# Fitting a nanobody to a G39P domain

How can a binder bury hydrophobic side chains that lie among charged ones? Covering a nonpolar patch releases water favorably, but covering a charge is costly unless it finds a partner. The target, a replicative helicase inhibitor G39P N-terminal domain-containing protein from an unclassified Clostridium, poses this problem: its helices and loops set methionine, leucine and aromatic rings beside lysine, glutamate and aspartate.

Target sequence: MNKEVFKEQMDILLIAYPNWRIKETDPTTMKVWYESLTENGFNDDNFPKVVKAYMTKECLPPTIASLIDCKKRNGLYEKKKPKLNFVYRDL

Starting nanobody (VHH): QVQLVESGGGLVQAGDSLRLSCAASGRTSSIKSMAWFRQAPGKEREFVAAIYFRSGSTYYADSVRGRFTISKDNAKNTVNLRMNSLKSEDTAIYYCAAGPFLVPFGPDEPEEYNYWGQGTQVTVSS

The predicted pose of the binder on its target:
């Protein structure tokens, strides 16, 4: 995931959840969030969509786990290249 | 656009105090953080201090922690660096920087900041 996309989306969540205690979190913690989300299939395409879906449904500030769950519940997985021999029969 | 103007630099003795100011003008609503960096002759630019406007969170390089204080004057769009107990190692050009992000991801990284001042010289003699 691009670091600028990560920072932009985290800024949106900070605005949407004003009681989120993120201001007490050091930059090392934000690096852990970035790495964990990236390793769990968040990218430039799906992370903004997950953030939007989360904000419209959830009252509590996010955790890494709740964002991963939101991605799964909304089917917002990273796009995988399909193998042509079993997916695209009519090419 | 945003313009940043540093002031308050000069020549001081070791142990003295100095206050740097950075005034922001132009499209200042896009600024969410401000920082000070410094560059000594023959050295790479290094992080000094940062402040994030929404949270009020502050960050300091280990070399200045406890001696320097960054603060924001909300009424004037001005960020100050109060430098106490100055050392000869603090001699550098001090740059003000401003960035568009609320969340502190890399407050010590120059890439965090998209606007830069021209710098002000601080010289600490023994």
């Amino acid at each position: 995931m691009n670091k600028e996309v990560f920072k932009e989306q985290m800024d949106i969540l900070l605005i949407a959840y004003p009681n989120w205690r993120i201001k007490e979190t050091d930059p090392t913690t934000m690096k852990v969030w970035y790495e964990s989300l990236t390793e769990n299939g968040f990218n430039d395409d799906n992370f903004p969509k997950v953030v939007k879906a989360y904000m419209t449904k959830e009252c509590l500030p996010p955790t890494i786990a709740s964002l991963i769950d939101c991605k799964k519940r909304n089917g917002l997985y990273e796009k995988k290249k399909p193998k042509l021999n079993f997916v695209y029969r009519d090419l | 656009q945003v313009q940043l103007v540093e002031s308050g630099g000069g020549l001081v003795q070791a142990g003295d105090s100095l206050r740097l100011s950075c005034a922001a003008s132009g499209r200042t609503s896009s600024i969410k953080s401000m920082a000070w960096f410094r560059q000594a002759p023959g050295k790479e630019r290094e992080f000094v201090a940062a402040i994030y406007f929404r949270s009020g969170s502050t960050y300091y390089a280990d070399s200045v922690r406890g001696r320097f204080t960054i603060s924001k004057d909300n009424a004037k769009n001005t960020v100050n660096l109060r430098m106490n107990s100055l050392k000869s190692e603090d001699t550098a050009i001090y740059y003000c920087a401003a960035g568009p992000f609320l969340v502190p991801f890399g407050p010590d990284e120059p890439e965090e900041y998209n606007y830069w001042g021209q710098g002000t010289q601080v010289t600490v003699s023994s």

All structures and changes in binding here are computed predictions, unconfirmed by measurement. Numbering is sequential along each chain and follows no antibody scheme. Each candidate is made from, and compared with, the parent, meaning the best design so far. Substitutions are always in the binder, in its CDR2 or CDR3 loop.

## CDR3 and the CDR2 flank

Problem: In CDR3, Phe101 lies against target Glu4, Lys7 and Asp11. Leu102 touches target Asp11 and Ile15, and its backbone hydrogen-bonds to that aspartate. Would Phe101 to Asn with Leu102 to Arg tighten or loosen the grip?

Solution: Loosen it greatly, by prediction, so the parent stays. The candidate cannot be placed reliably, leaving its contacts unknown. Losing two neighboring hydrophobic side chains is a plausible cause.

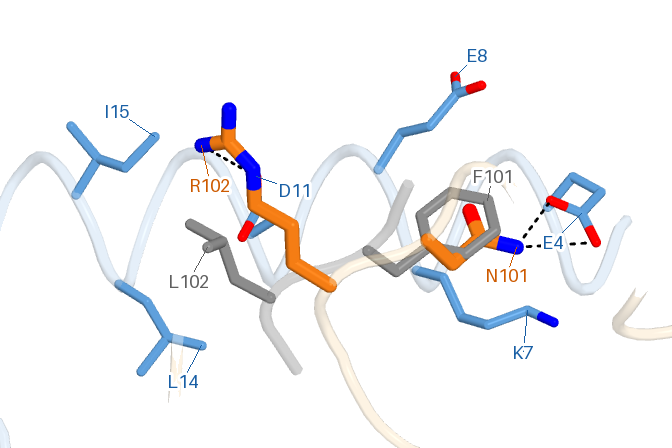
Phe101 to Asn and Leu102 to Arg near target Lys7, Asp11 and Ile15, with old side chains gray, new ones orange and target residues blue. These views use one predicted model apiece and draw its polar contacts as dashes; the text follows the consensus of the predictions, so the two can differ.

Problem: Tyr59 in CDR2 rests on target Pro27, and Leu102 on target Asp11 and Ile15. Could you say whether Tyr59 to Phe with Leu102 to His is likely to hurt the interaction?

Solution: Yes, it is predicted to hurt, and the pair is dropped. No dependable complex emerges. Phenylalanine preserves the ring, so suspicion leans toward the more polar histidine, without proof.

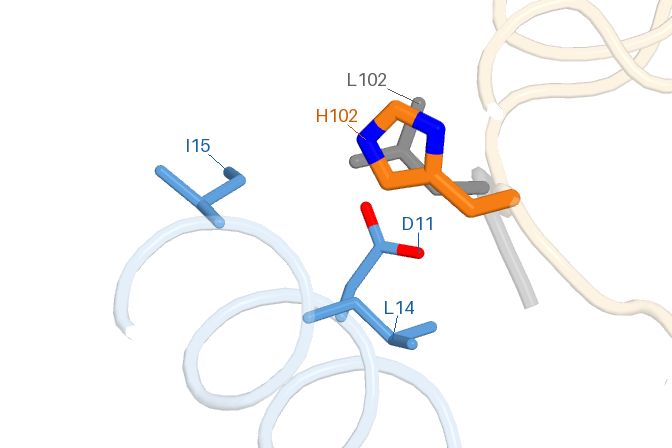
Leu102 to His beside target Asp11, Leu14 and Ile15.

Problem: Ser55 in CDR2 grazes target Lys23. Val103 nestles among target Lys7, Met10 and Met30, with a backbone hydrogen bond to target Asp11. Would you expect Ser55 to Ile with Val103 to Pro to loosen the hold?

Solution: Yes, the predicted hold loosens sharply, and the parent stands. The new geometry is uncertain, but proline lacks the backbone NH needed to bond to the aspartate, which may contribute.

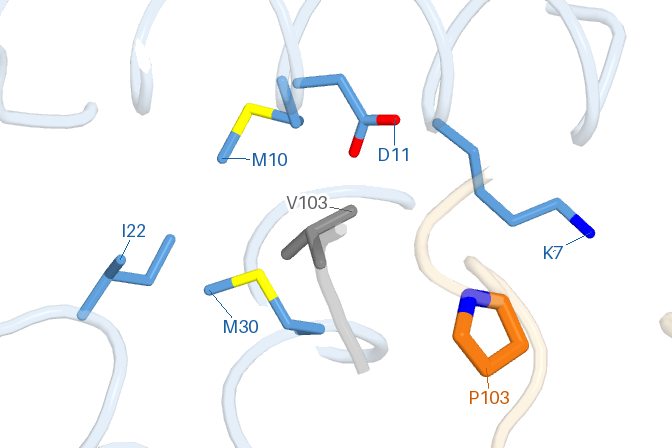
Val103 to Pro, overlaid on the parent's pose, near target Met10, Asp11 and Met30.

Problem: Ser57 in CDR2 only brushes target Lys23, while Glu112 in CDR3 forms a salt bridge with target Lys7. Is the effect of Ser57 to Asp with Glu112 to Leu on affinity positive, negative, or null?

Solution: Negative, as computed, and neither is kept. Both substitutions alter charge, but without a trustworthy structure the contacts cannot explain the loss.

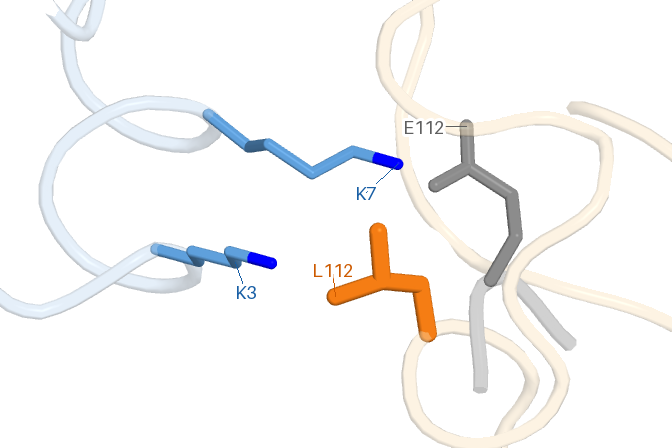
Glu112 to Leu near target Lys3 and Lys7.

Problem: Ser57 hardly reaches target Lys23, and Phe101 covers target Glu4, Lys7 and Asp11. Would Ser57 to Tyr with Phe101 to Trp tighten or loosen the grip?

Solution: The modelled grip is far looser, so the parent remains. Both side chains grow, but the candidate finds no clear placement, and neither can be blamed individually.

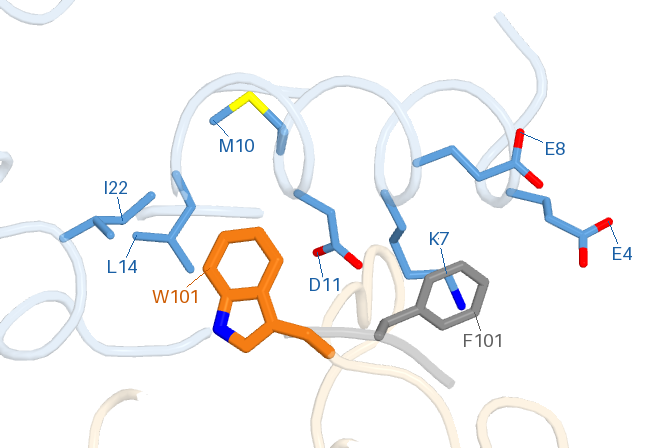
Phe101 to Trp, overlaid on the parent's pose, near target Glu4, Lys7 and Asp11.

Problem: Phe101 and Leu102 both meet target Asp11, with the leucine also reaching target Ile15. Is Phe101 to His with Leu102 to Phe likely to hurt the interaction?

Solution: Yes, severely, according to the prediction, and both are discarded. The binding mode is unresolved. If position 102 is responsible, hydrophobicity alone is insufficient there, since a flat ring fills space differently from leucine.

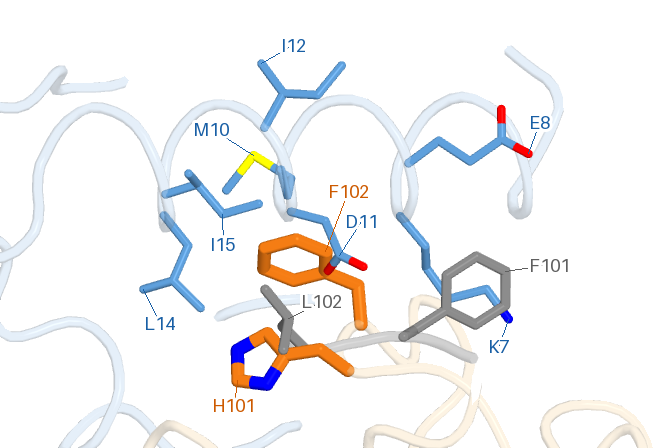
Phe101 to His and Leu102 to Phe, overlaid on the parent's pose, near target Asp11, Leu14 and Ile15.

Problem: Phe101 leans on target Glu4, Lys7 and Asp11, while Pro104 skims target Thr25, Pro27 and Met30. Would you expect Phe101 to Lys with Pro104 to Met to loosen the hold?

Solution: Yes, the computed hold is much weaker, and the parent is retained. No reliable contacts can be read. Proline restricts the backbone, so replacing even a lightly touching one might unsettle the loop.

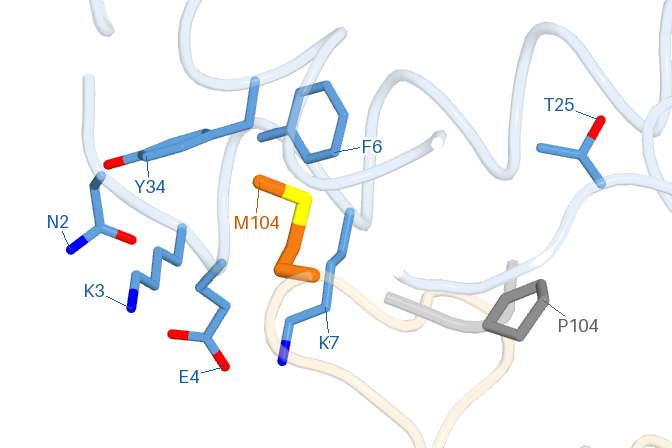
Pro104 to Met, overlaid on the parent's pose, near target Phe6, Lys7 and Thr25.

Problem: Phe105 sits in a pocket of target Lys3, Phe6, Lys7, Met30, Lys31 and Tyr34, and Phe101 lies over target Glu4, Lys7 and Asp11. Is the effect of Phe101 to Ala with Phe105 to Pro on affinity positive, negative, or null?

Solution: Strongly negative in the prediction, so neither carries forward. The complex is poorly defined, plausibly because removing both rings sacrifices much of the buried surface.

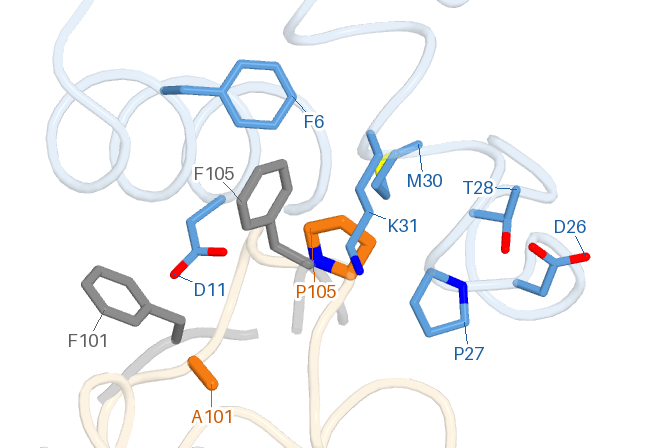
Phe101 to Ala and Phe105 to Pro, overlaid on the parent's pose, near target Phe6, Asp11 and Met30.

Problem: Pro107 rests against target Pro27, and Phe101 against target Glu4, Lys7 and Asp11. Would Phe101 to Arg with Pro107 to Asp tighten or loosen the grip?

Solution: Loosen it markedly, as modelled, leaving the parent in place. There is no firm structure to inspect. Burying new charges or freeing the loop's backbone could each be costly.

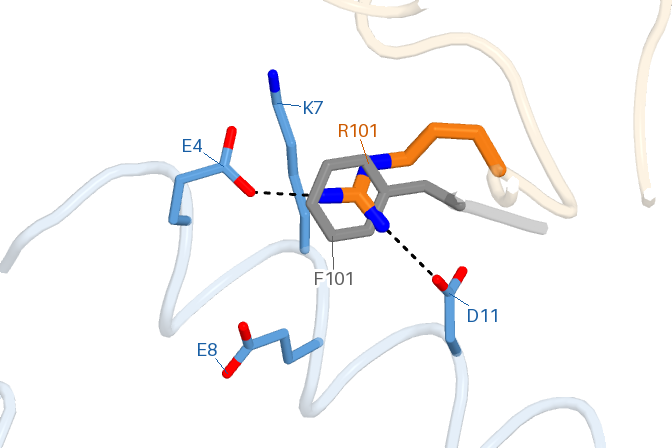
Phe101 to Arg beside target Glu4, Lys7, Glu8 and Asp11.

## The hydrophobic patch and its charged rim

Problem: Ser55 makes glancing contact with target Lys23, and Phe105 fills the pocket bordered by target Lys3, Phe6 and Tyr34. Could you tell whether Ser55 to Arg with Phe105 to Ile is likely to hurt the interaction?

Solution: Yes, predicted binding weakens, and the parent stays. Arg55 forms a salt bridge with target Glu24 and touches target Thr25, while Phe101 gains contact with target Glu8. Ile105 remains in the pocket but loses target Lys3. Poorer filling by the smaller side chain may outweigh the gains.

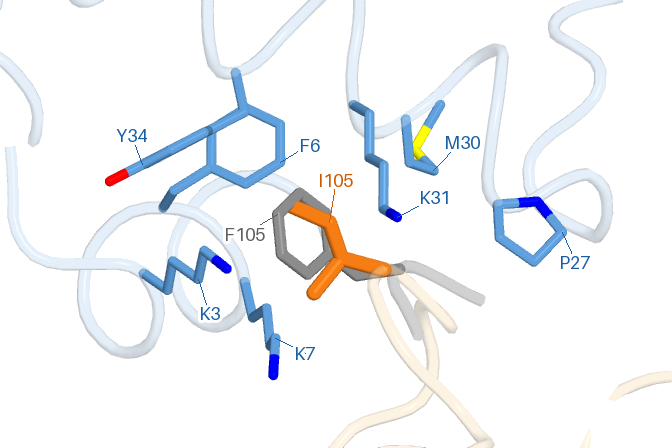
Phe105 to Ile among target Lys3, Phe6, Met30 and Tyr34.

Problem: Leu102 touches target Ile15, Val103 touches target Lys7, Met10 and Met30, and both backbones bond to target Asp11. Would you expect Leu102 to Tyr with Val103 to Lys to loosen the hold?

Solution: Yes, the expected loss is large, and the pair is set aside. No convincing arrangement appears. A charge beside the methionines and a bulky ring next door may both fit poorly.

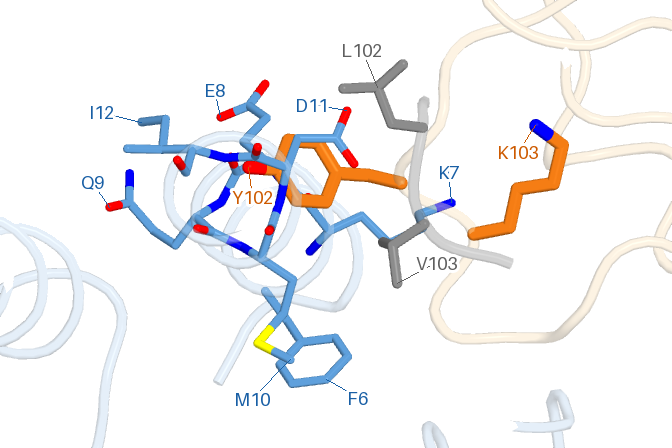
Leu102 to Tyr and Val103 to Lys, overlaid on the parent's pose, near target Lys7, Met10 and Asp11.

Problem: Ser55 just reaches target Lys23, and Gly106 in CDR3 has no lasting contact with the target. Is the effect of Ser55 to Thr with Gly106 to Glu on affinity positive, negative, or null?

Solution: Positive, by prediction, and this candidate becomes the parent. Thr55 rests on target Ile22, while Glu106 lies along target Lys3 and forms a salt bridge with it. Adding contacts at the edges while preserving the center probably helps, though the credit cannot be divided.

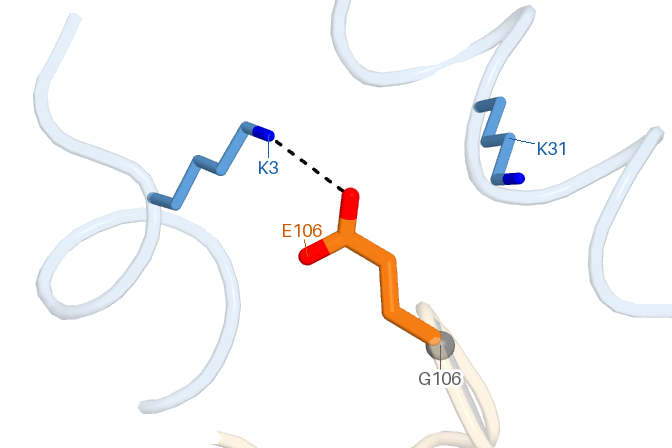
Gly106 to Glu near target Lys3 and Lys31.

Problem: In this parent, Phe101 contacts target Lys7, Glu8 and Asp11, and Glu112 pairs with the charge of target Lys7. Would Phe101 to Trp with Glu112 to Gly tighten or loosen the grip?

Solution: Tighten it, as computed, and both substitutions join the parent. Trp101 lies on target Lys7 and Glu8, while Gly112 scarcely reaches that lysine. With a salt bridge lost, these contacts do not explain the gain. The same tryptophan fares far worse alongside Ser57 to Tyr in the starting design, so context evidently matters.

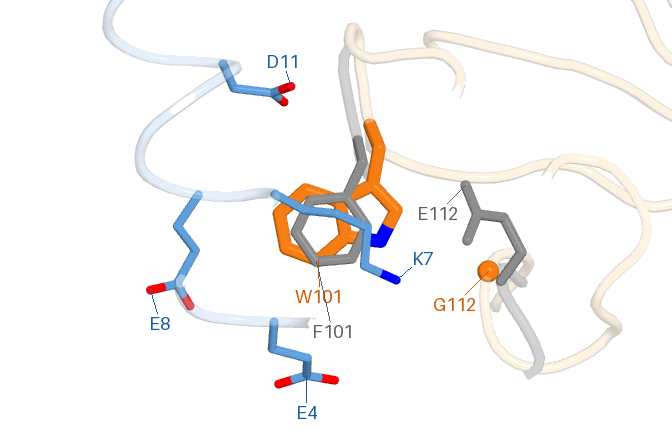
Phe101 to Trp and Glu112 to Gly near target Glu4, Lys7, Glu8 and Asp11.

Problem: Tyr59 now meets target Asp26 and Pro27. Leu102 touches target Asp11, Leu14 and Ile15 and keeps its backbone bond. Is Tyr59 to Ile with Leu102 to Val likely to hurt the interaction?

Solution: Yes, the predicted damage is heavy, and neither is adopted. The placement is too uncertain to interpret, though the shorter valine might fail to span the surface that leucine covers.

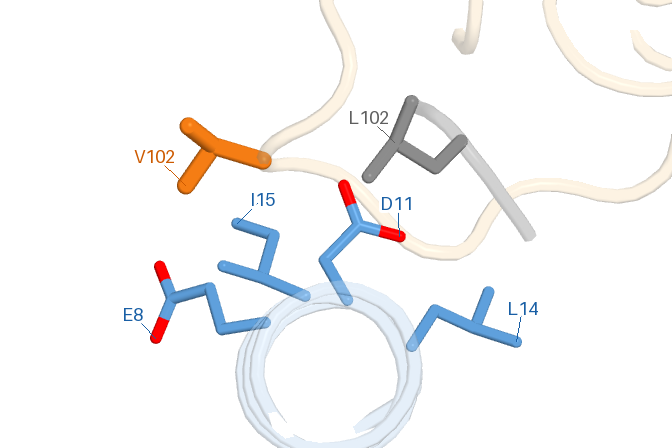
Leu102 to Val, overlaid on the parent's pose, near target Asp11, Leu14 and Ile15.

Problem: Val103 fits among target Lys7, Met10, Leu14 and Met30, and Phe105 occupies the adjoining pocket by target Phe6 and Tyr34. Would you expect Val103 to Phe with Phe105 to Val to loosen the hold?

Solution: Yes, the modelled hold loosens drastically, so the parent stands. No credible pose results. The swap preserves composition, which suggests that the position of each large or small side chain matters more than total hydrophobicity.

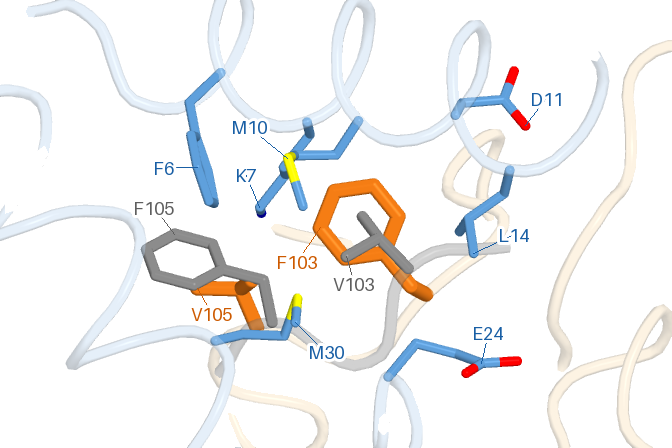
Val103 to Phe and Phe105 to Val near target Phe6, Met10, Leu14 and Met30.

Problem: Thr55 now touches and hydrogen-bonds to target Glu24, while the Phe105 ring reaches from target Lys3 to target Lys31 and Tyr34. Is the effect of Thr55 to Gly with Phe105 to Leu on affinity positive, negative, or null?

Solution: Negative, as predicted, and the parent is kept. Gly55 makes no consistent contact, and Leu105 stays in the pocket but loses target Lys31. The missing hydrogen bond, looser packing, or both could account for it.

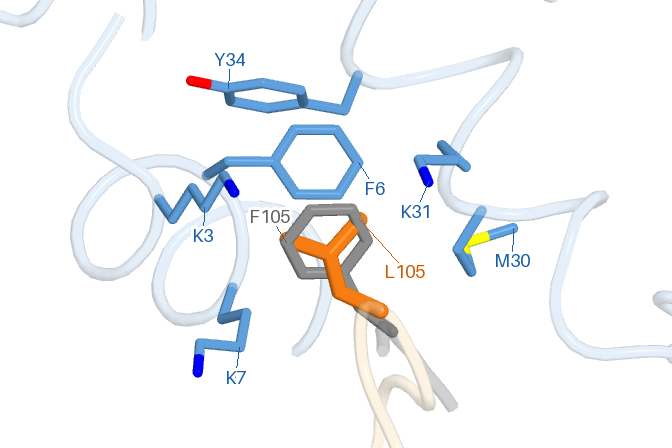
Phe105 to Leu among target Phe6, Met30, Lys31 and Tyr34.

## The acidic helix face and the neighboring loop

Problem: Trp101 covers target Lys7 and Glu8, and Leu102 covers target Asp11, Leu14 and Ile15. Could you say whether Trp101 to His with Leu102 to Arg is likely to hurt the interaction?

Solution: Yes, computed binding falls steeply, and the pair is dropped. The contacts cannot be assigned. Both candidates carrying Arg102 fare very poorly, suggesting that a long, charged side chain is ill suited to this partly hydrophobic spot, despite the nearby aspartate.

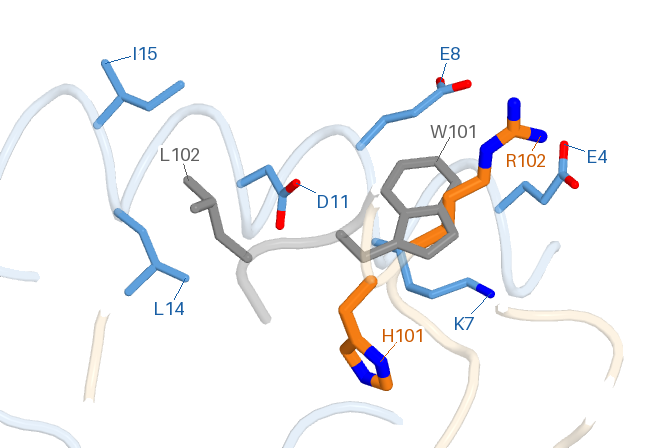
Trp101 to His and Leu102 to Arg, overlaid on the parent's pose, near target Glu8, Asp11 and Ile15.

Problem: Ser57 now rests on target Glu24, and Tyr59 on target Asp26 and Pro27. Would Ser57 to Val with Tyr59 to Leu tighten or loosen the grip?

Solution: Neither, likely: predicted binding is about the same, and the parent stays. Val57 shifts to target Ile22, while Leu59 keeps the tyrosine's partners. This loop of the target seems not to require an aromatic ring at binder position 59.

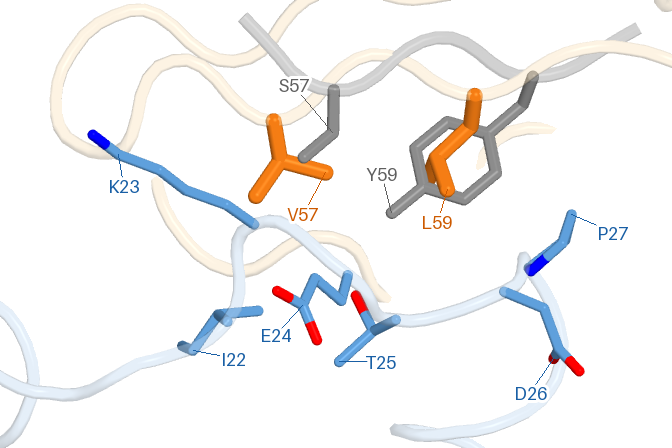
Ser57 to Val and Tyr59 to Leu near target Ile22, Glu24, Asp26 and Pro27.

Problem: Pro100 in CDR3 grazes target Asp11, and Trp101 lies against target Lys7 and Glu8. Would you expect Pro100 to Thr with Trp101 to His to loosen the hold?

Solution: No, the modelled hold is roughly unchanged, and the parent remains. Thr100 still only grazes the aspartate. His101 touches target Lys7, Glu8 and Asp11 and hydrogen-bonds to target Glu4 and Asp11, perhaps compensating for its smaller ring. Its tolerance here points toward Arg102 as the liability when those two are paired.

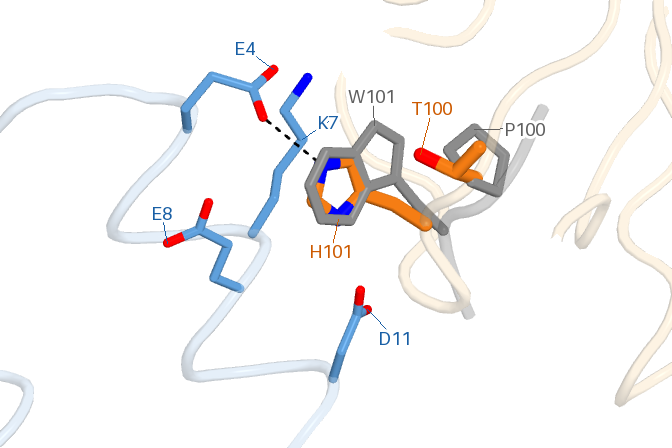
Pro100 to Thr and Trp101 to His near target Glu4, Lys7, Glu8 and Asp11.

## The whole interface

The best design carries Ser55 to Thr, Phe101 to Trp, Gly106 to Glu and Glu112 to Gly. It is predicted to bind far better than the starting nanobody, and its interface is modelled with confidence.

Final sequence: QVQLVESGGGLVQAGDSLRLSCAASGRTSSIKSMAWFRQAPGKEREFVAAIYFRTGSTYYADSVRGRFTISKDNAKNTVNLRMNSLKSEDTAIYYCAAGPWLVPFEPDEPEGYNYWGQGTQVTVSS

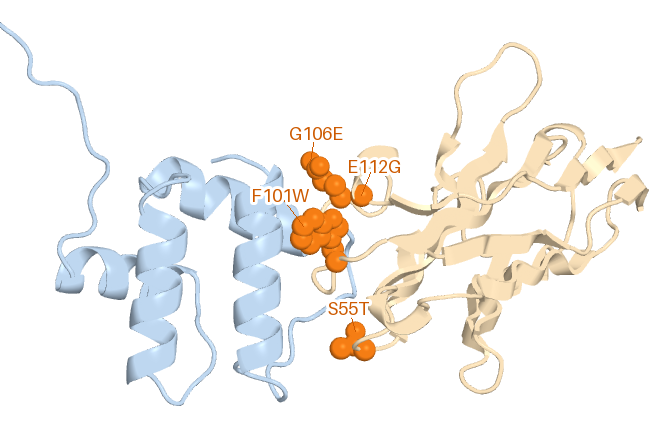
The final complex, with the target pale blue, the binder pale orange and side chains that differ from the start as orange spheres.

The predictions favor a closely fitted hydrophobic center in CDR3. Leu102 covers target Leu14 and Ile15, compact Val103 meets target Met10 and Met30, and both backbones hydrogen-bond to target Asp11. Phe105 supplies an aromatic ring to the pocket by target Phe6 and Tyr34, with Pro104 on target Met30 and Pro107 on target Pro27. Every candidate that alters one of these binder residues is predicted to bind worse, although each carries two substitutions.

Around that center, the predictions favor partners for the target's polar groups: an acid at binder position 106 for target Lys3, together with threonine at 55 for target Glu24. Binder Arg54, which is never varied, touches target Leu14 and bonds to the backbone of target Trp20. In suitable combinations, the binder accepts tryptophan or histidine at 101, serine or valine at 57, and tyrosine or leucine at 59, and it can do without the salt bridge from 112.

The predictions thus argue against new charges, new prolines or changes in side-chain size within the center. They favor preserving its shape and seeking gains along the rim.